Student: The target is a putative Se/S carrier protein-like domain-containing protein from Oscillospiraceae, possibly just one domain of it.

Its sequence is: METYIATFFSHFGAVRFGRQLREAGIDCALMPVPRQVSSSCGTCVRFTAKPPPPLPAEGDWECLFCQVGNSYMELQSNL

The starting minibinder is: SLRERLERAMRQLNNLIDEYPDEDFKEAMYNFMFNIFDEIIDEMQARHRGSGHGEENEEEEEELERMFNEHFDRLMRKWQRKMRQRQQ

Predicted complex (target, then binder):
């Protein structure tokens, strides 16, 4: 199990992904984007899943990070 | 209406920020917003099935998305100001 953070172009995009994860039974929470992460909006989705992490079904996500200790490593970008 | 439900929820959060600005409230605020918007999305999807007019539904959905984003940004900025004032 790994901890991931997905960022979005809008708060609404984060809500949509949270719904997708909840329906798939994946533990997640909406929260403020950490200071170490730059994002178009201030809301992200933190979730815990086995690799590879699921991606949002809608195309409005921005970046995906994996938490490594107290830092975040970018895995993928939808820019 | 869906607009009115969203506006009511945002007013409730705005009032709570004035009374209880702390880190525990921030998590509760995000959970509350998720639940409210979950209900709104379900209603929009039900209307799409009943209506069959995708373009009109897309315009309404885009407007609701814009309203949500604008109100939530405003609430988060207010919360941050309140937290800074408490730390001084």
């Amino acid at each position: 199990m790994e901890t991931y953070i997905a960022t979005f172009f809008s708060h609404f995009g984060a809500v949509r992904f949270g719904r997708q994860l909840r329906e798939a039974g994946i533990d997640c929470a909406l929260m403020p984007v950490p200071r170490q992460v730059s994002s178009s909006c201030g809301t992200c989705v933190r979730f815990t899943a086995k690799p590879p992490p699921p991606l949002p079904a809608e195309g409005d996500w921005e970046c995906l990070f994996c938490q490594v200790g107290n830092s975040y490593m970018e895995l993928q970008s939808n820019l | 209406s869906l607009r009115e439900r969203l506006e009511r929820a945002m007013r409730q959060l705005n009032n709570l920020i004035d009374e209880y600005p702390d880190e525990d409230f921030k998590e509760a605020m995000y959970n509350f917003m998720f639940n409210i918007f979950d209900e709104i999305i379900d209603e929009m999807q039900a209307r799409h099935r009943g209506s069959g007019h995708g373009e009109e539904n897309e315009e309404e959905e885009e407007e609701l998305e814009r309203m949500f984003n604008e109100h939530f940004d405003r609430l988060m900025r207010k919360w941050q100001r309140k937290m800074r004032q408490r730390q001084q």

Where do they meet?

Tutor: The site includes a target helix bearing His11, Phe12, Val15, Arg16, Gly18, Arg19 and Arg22, strand residues Leu30, Met31, Pro32 and Thr43, and loop residues Ser10 and Gly42. The binder faces it with helices 2 and 3. All structures and outcomes here are computed rather than measured, so real binding may differ.

Student: Each mutant builds on the best design so far. Does changing the binder's Phe34 to Val and Phe72 to Lys hurt binding?

Tutor: Yes, it is predicted to. Phe34, on helix 2, lies against target Val15, Gly18, Arg19, Arg22 and Leu30, and Phe72, on helix 3, against His11. The mutant has no reliable placement, perhaps for want of that ring packing.

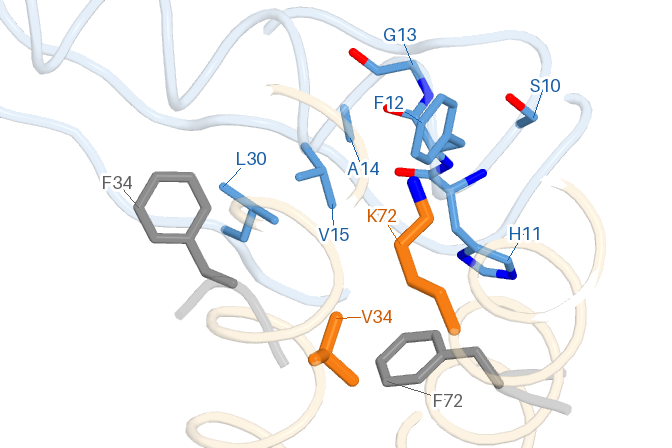
Phe34 to Val and Phe72 to Lys overlaid on the earlier pose, with old side chains gray, new ones orange, and target residues, including His11, Val15 and Leu30, blue. Throughout, dashed lines are the polar contacts of just the one model drawn; some don't hold up in repeat predictions, and the text doesn't count them.

Student: Would it bind better or worse after Tyr30 to Leu and Phe34 to Met?

Tutor: Worse, by prediction. Tyr30, on helix 2, covers target Leu30, Met31 and Pro32 and hydrogen-bonds to Thr43. Both replacements are hydrophobic, yet docking becomes uncertain, suggesting that shape matters too.

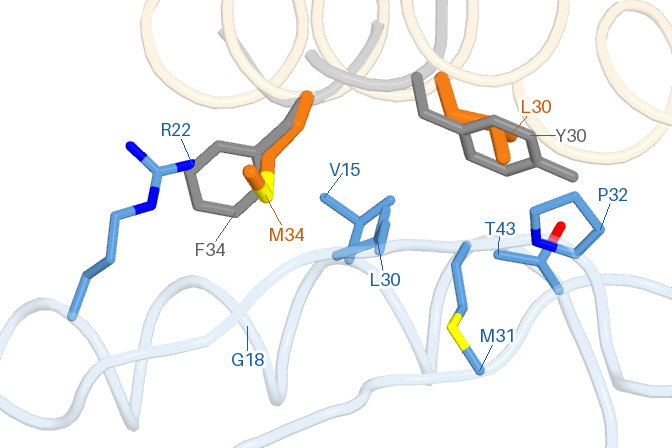
Tyr30 to Leu and Phe34 to Met, with target Val15, Leu30, Pro32 and Thr43.

Student: True or false: Asn69 to Asp with Met76 to Gln would cost some binding.

Tutor: False; predicted binding improves, and both helix 3 replacements carry forward. Asp69 keeps the hydrogen bonds to the backbone of target His11 and Phe12 and adds contact with Ser10. Carboxylates generally suit the start of a helix like this one. Gln76 hydrogen-bonds to the backbone of target Gly42, whereas methionine had no lasting contact. Either could be responsible.

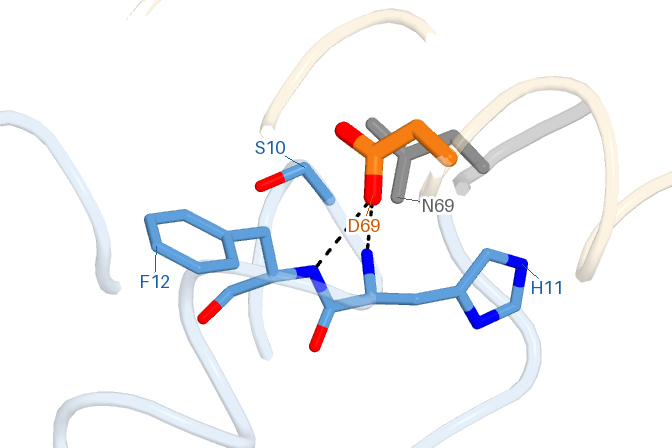
Asn69 to Asp, with target Ser10, His11 and Phe12.

Student: Would a mutant with Phe34 to Asp and Glu65 to Ala outcompete the best design so far?

Tutor: No, it is expected to lose, and its position is unresolved. It puts charge where a ring met target Val15 and Leu30, and removes helix 3's Glu65, which pairs with target Arg16. Both plausibly hurt.

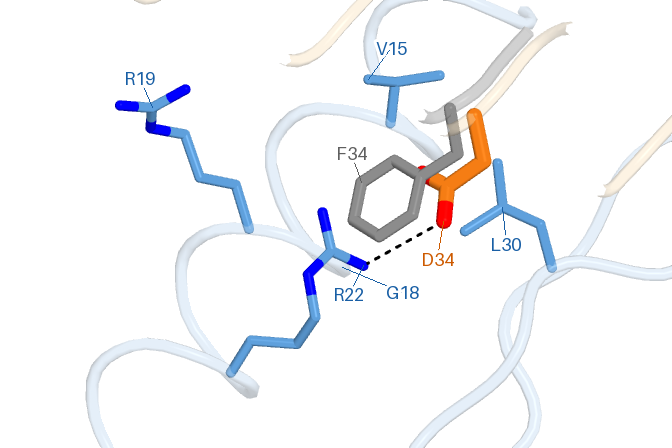
Phe34 to Asp, with target Val15, Gly18 and Leu30.

Student: Good or bad for binding: Glu59 to Arg and Phe68 to Tyr?

Tutor: Good, as modelled, and both are kept. On helix 3, position 59 has no stable target contact either way, while Tyr68 retains target Phe12 and Val15 but leaves His11. Binder Phe37 and Ile40 gain packing as Lys26 and Tyr30 lose some, so the cause is unclear.

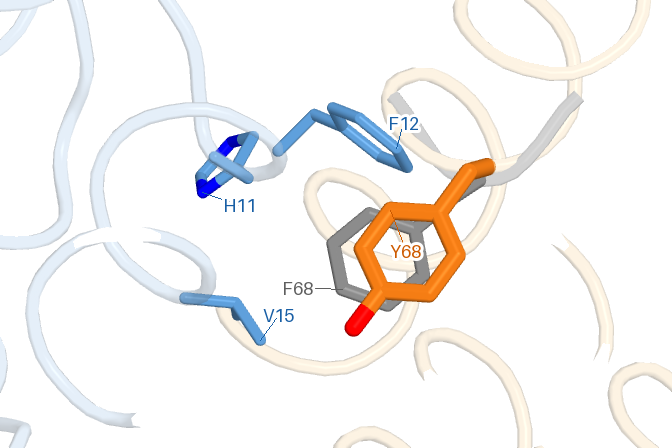
Phe68 to Tyr, with target His11, Phe12 and Val15.

Student: Do Tyr30 to Phe, Phe37 to Tyr, Ile41 to Pro and Trp79 to Tyr hurt binding?

Tutor: Yes, severely in the prediction, with no dependable arrangement. Phe37 had rested along the target helix, while Ile41 grazed target Phe12 and Trp79 grazed Pro32. Proline may distort helix 2, but its effect isn't isolated.

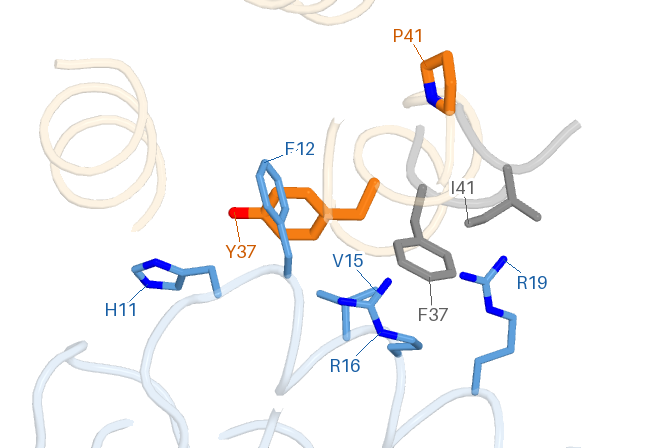
Phe37 to Tyr and Ile41 to Pro, with target Phe12, Val15, Arg16 and Arg19.

Student: Better or worse after Asn35 to Asp and Gln45 to Glu?

Tutor: Far worse, the prediction says. On helix 2, position 35 shifts from brushing target Arg19 to brushing Arg22, and position 45 now just reaches Arg19. Binder Ile40 loses target Phe12. These small changes hardly explain the drop.

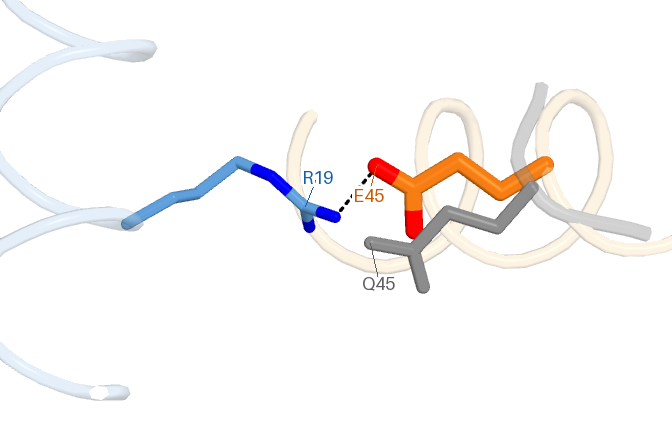
Gln45 to Glu near target Arg19, with the old binder overlaid on the new pose.

Student: True or false: Tyr30 to Ile, Phe37 to Ile, Glu65 to Lys and Gln76 to Leu would cost binding.

Tutor: True, a large loss is predicted, and no clear fit emerges. Both rings go, along with Gln76's hydrogen bond to target Thr43, and the charge beside target Phe12 reverses. Any of these could contribute.

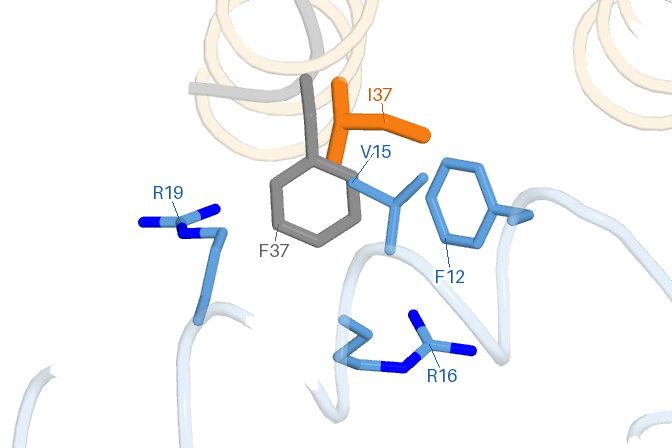
Phe37 to Ile, with target Phe12, Val15, Arg16 and Arg19.

Student: Would Asn35 to Asp, Phe37 to Gly, Asp38 to Glu and His71 to Ala together outcompete the best design so far?

Tutor: Yes, that is expected, and all four carry forward. Asp35 forms a salt bridge with target Arg22. Asp38 paired with target Arg19, and the longer Glu38 reaches Arg22 too. Gly37 gives up most of the ring's contact, but binder Ile41 settles onto target Phe12 and Val15, perhaps compensating. Position 71 stays outside the interface.

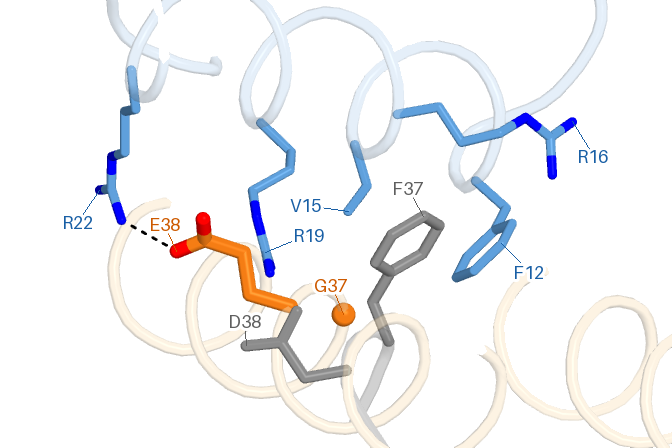
Phe37 to Gly and Asp38 to Glu, with target Phe12, Val15, Arg19 and Arg22.

Student: Good or bad: Lys26 to Met, Asp42 to Lys, Asp69 to Phe and Gln76 to Phe?

Tutor: Very bad for predicted binding, with no convincing placement. Lys26 had touched target Pro32. Lysine at 42 probably repels target Arg19, formerly a partner, and phenylalanines cannot make the side-chain hydrogen bonds of Asp69 and Gln76.

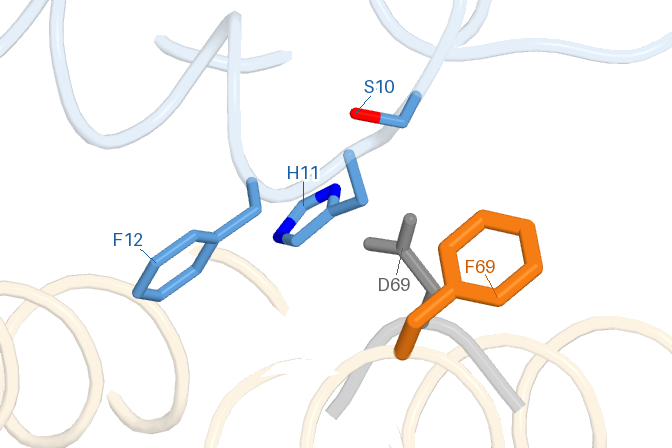
Asp69 to Phe, with target Ser10, His11 and Phe12.

Student: Do Glu65 to Ile and Phe72 to Ile hurt binding?

Tutor: No, modelled binding is essentially unchanged, and neither is adopted. The isoleucines still meet target Phe12 and His11, respectively. The salt bridge to target Arg16 and binder Gln76's bond to target Gly42 disappear, so these seem dispensable here.

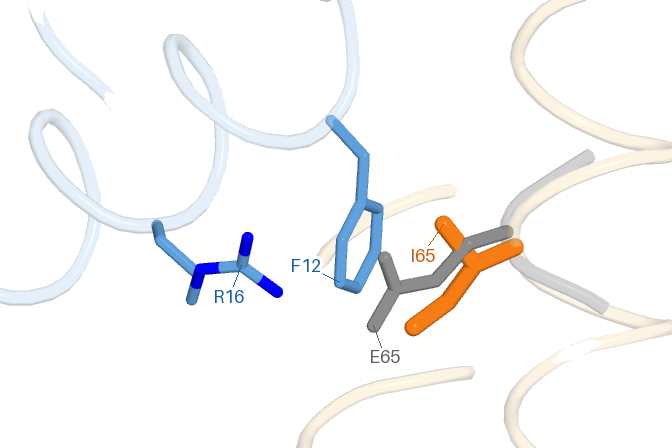
Glu65 to Ile, with target Phe12 and Arg16.

Student: Better or worse after Phe34 to Tyr, Glu38 to Asp, Glu65 to Phe and Phe72 to Trp?

Tutor: Much worse, as computed. The new rings keep their packing, and Tyr34 adds a hydrogen bond to target Arg19's backbone. But binder positions 35 and 38 lose their salt bridges to target Arg22, and 65 loses Arg16, which may outweigh that gain.

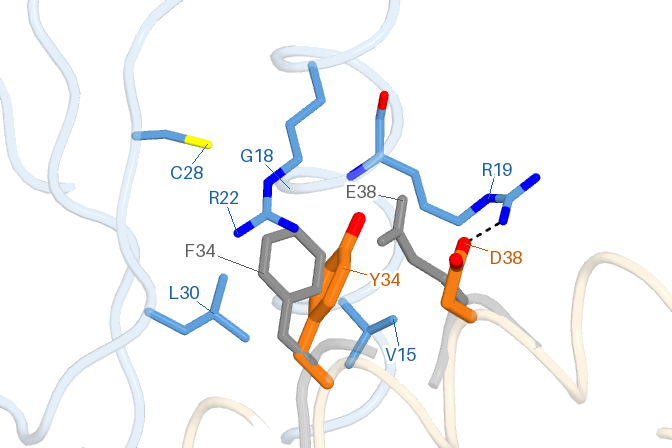
Phe34 to Tyr and Glu38 to Asp, with target Arg19, Arg22 and Leu30.

Student: True or false: Tyr30 to Lys with Gln76 to Arg would cost binding.

Tutor: True, predicted binding falls sharply. Lys30 keeps the tyrosine's partners and hydrogen-bonds to target Thr43, but Arg76 abandons target Gly42 and Thr43, and binder Glu38 loses its bridge to target Arg19. Positive charge may suit this patch poorly.

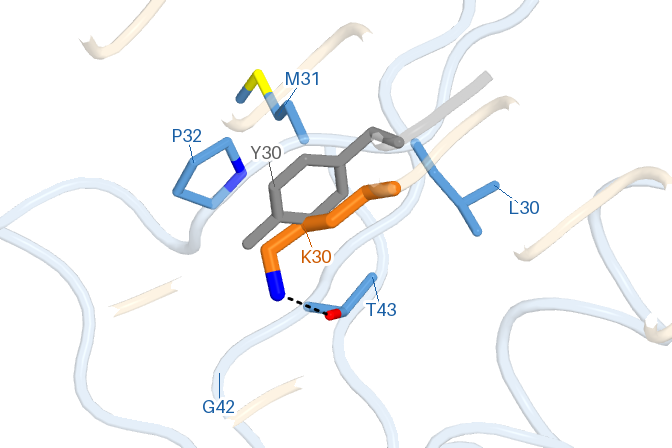
Tyr30 to Lys, with target Leu30, Met31, Pro32 and Thr43.

Student: Would Tyr30 to Trp with Phe34 to Glu outcompete the best design so far?

Tutor: No, it is expected to lose heavily. Trp30 covers the same residues, but Glu34 retains only target Leu30, and binder Asp35 loses its bridge to target Arg22. An acid probably fits the ring's largely nonpolar seat badly.

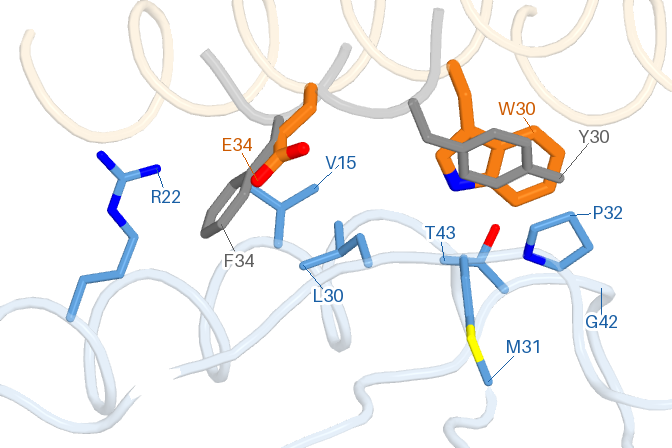
Tyr30 to Trp and Phe34 to Glu, with target Val15, Arg22, Leu30 and Pro32.

Student: Good or bad: Lys26 to Arg and Asn31 to Glu?

Tutor: Good, by prediction, so both helix 2 replacements stay. Arg26 rests on target Pro32 as lysine did, and position 31 still has no regular partner. Binder Phe72 gains target Thr43, but the contacts offer little explanation.

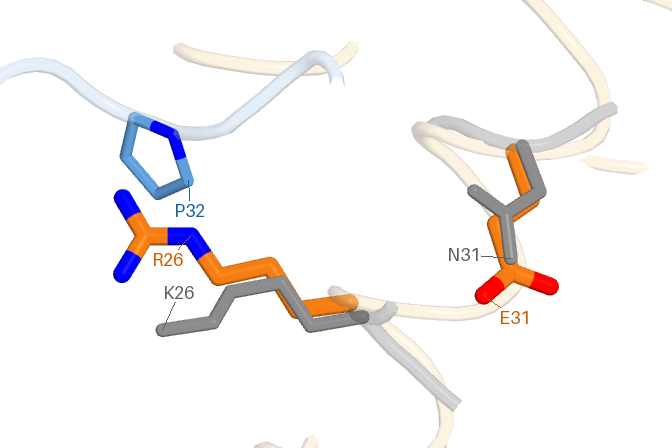
Lys26 to Arg and Asn31 to Glu, with target Pro32.

Student: Do Phe34 to Leu and Asp69 to Gly hurt binding?

Tutor: Yes, greatly, as modelled. Leu34 keeps target Val15, Arg22 and Leu30 but misses Gly18, and Gly69 loses the hydrogen bonds to the backbone of target His11 and Phe12. Both binder helices probably lose anchoring.

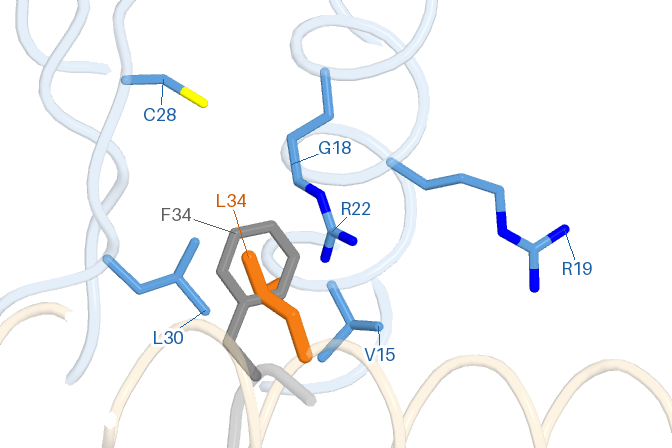
Phe34 to Leu, with target Val15, Gly18, Arg22 and Leu30.

Student: Better or worse after Tyr30 to Gln and Phe34 to Ser?

Tutor: Far worse, in the prediction. Gln30 hydrogen-bonds to target Thr43 but leaves Pro32, and Ser34 only skims target Val15 and Leu30. Smaller polar side chains apparently cannot replace the rings' broad coverage.

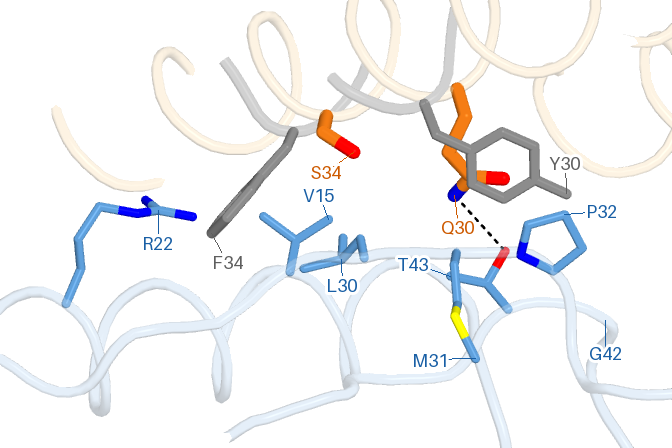
Tyr30 to Gln and Phe34 to Ser, with target Val15, Leu30, Pro32 and Thr43.

Student: True or false: Phe34 to Tyr with Gln45 to Asp would cost binding.

Tutor: True, weaker binding is predicted. Tyr34 keeps the ring's contacts and bonds to target Arg19's backbone, while Asp45 forms a salt bridge with that arginine, which glutamine only grazed. However, binder Asp35 and Glu38 lose their bridges to target Arg22 and Arg19, respectively, seemingly a poor trade.

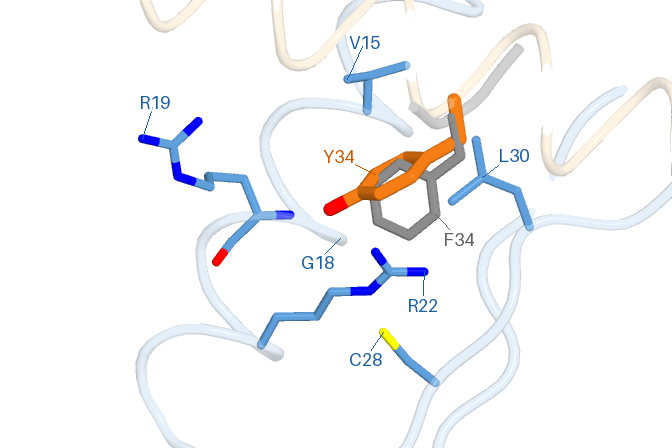
Phe34 to Tyr, with target Gly18, Arg19, Arg22 and Leu30.

Student: Which design is best overall?

Tutor: The one combining Lys26 to Arg, Asn31 to Glu, Asn35 to Asp, Phe37 to Gly, Asp38 to Glu, Glu59 to Arg, Phe68 to Tyr, Asn69 to Asp, His71 to Ala and Met76 to Gln. It is predicted to bind far better than the start, with a confidently modelled interface.

Its sequence is: SLRERLERAMRQLNNLIDEYPDEDFREAMYEFMFDIGEEIIDEMQARHRGSGHGEENEREEEELERMYDEAFDRLQRKWQRKMRQRQQ

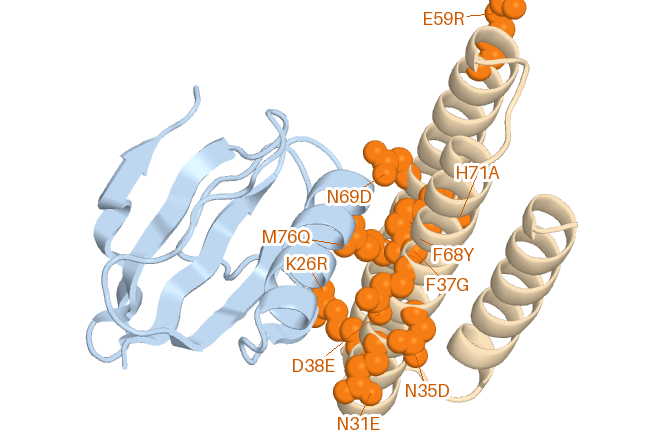
The final complex, with the target pale blue, the binder pale orange and side chains that differ from the start as orange spheres.

Student: So what does this target want from a binder?

Tutor: The predictions favor a hydrophobic center with polar anchors around it. Binder Phe34 lies over target Val15, Gly18 and Leu30, and binder Tyr30 over the strands. Nonpolar or aromatic side chains at binder positions 40, 41, 44 and 68 surround target Phe12. Binder acids Asp35, Glu38 and Asp42 engage the target's Arg19 and Arg22 pair. Binder Asp69 hydrogen-bonds to the start of the target helix, and Gln76 to target Gly42 and Thr43. Positions 65 and 72 tolerate isoleucine.

The predictions disfavor replacing Tyr30 or Phe34, putting proline in helix 2, removing the hydrogen bonds at 69 and 76, and gaining contacts at the expense of the salt bridges to target Arg22. Every mutant combines replacements, so each of these preferences remains an inference.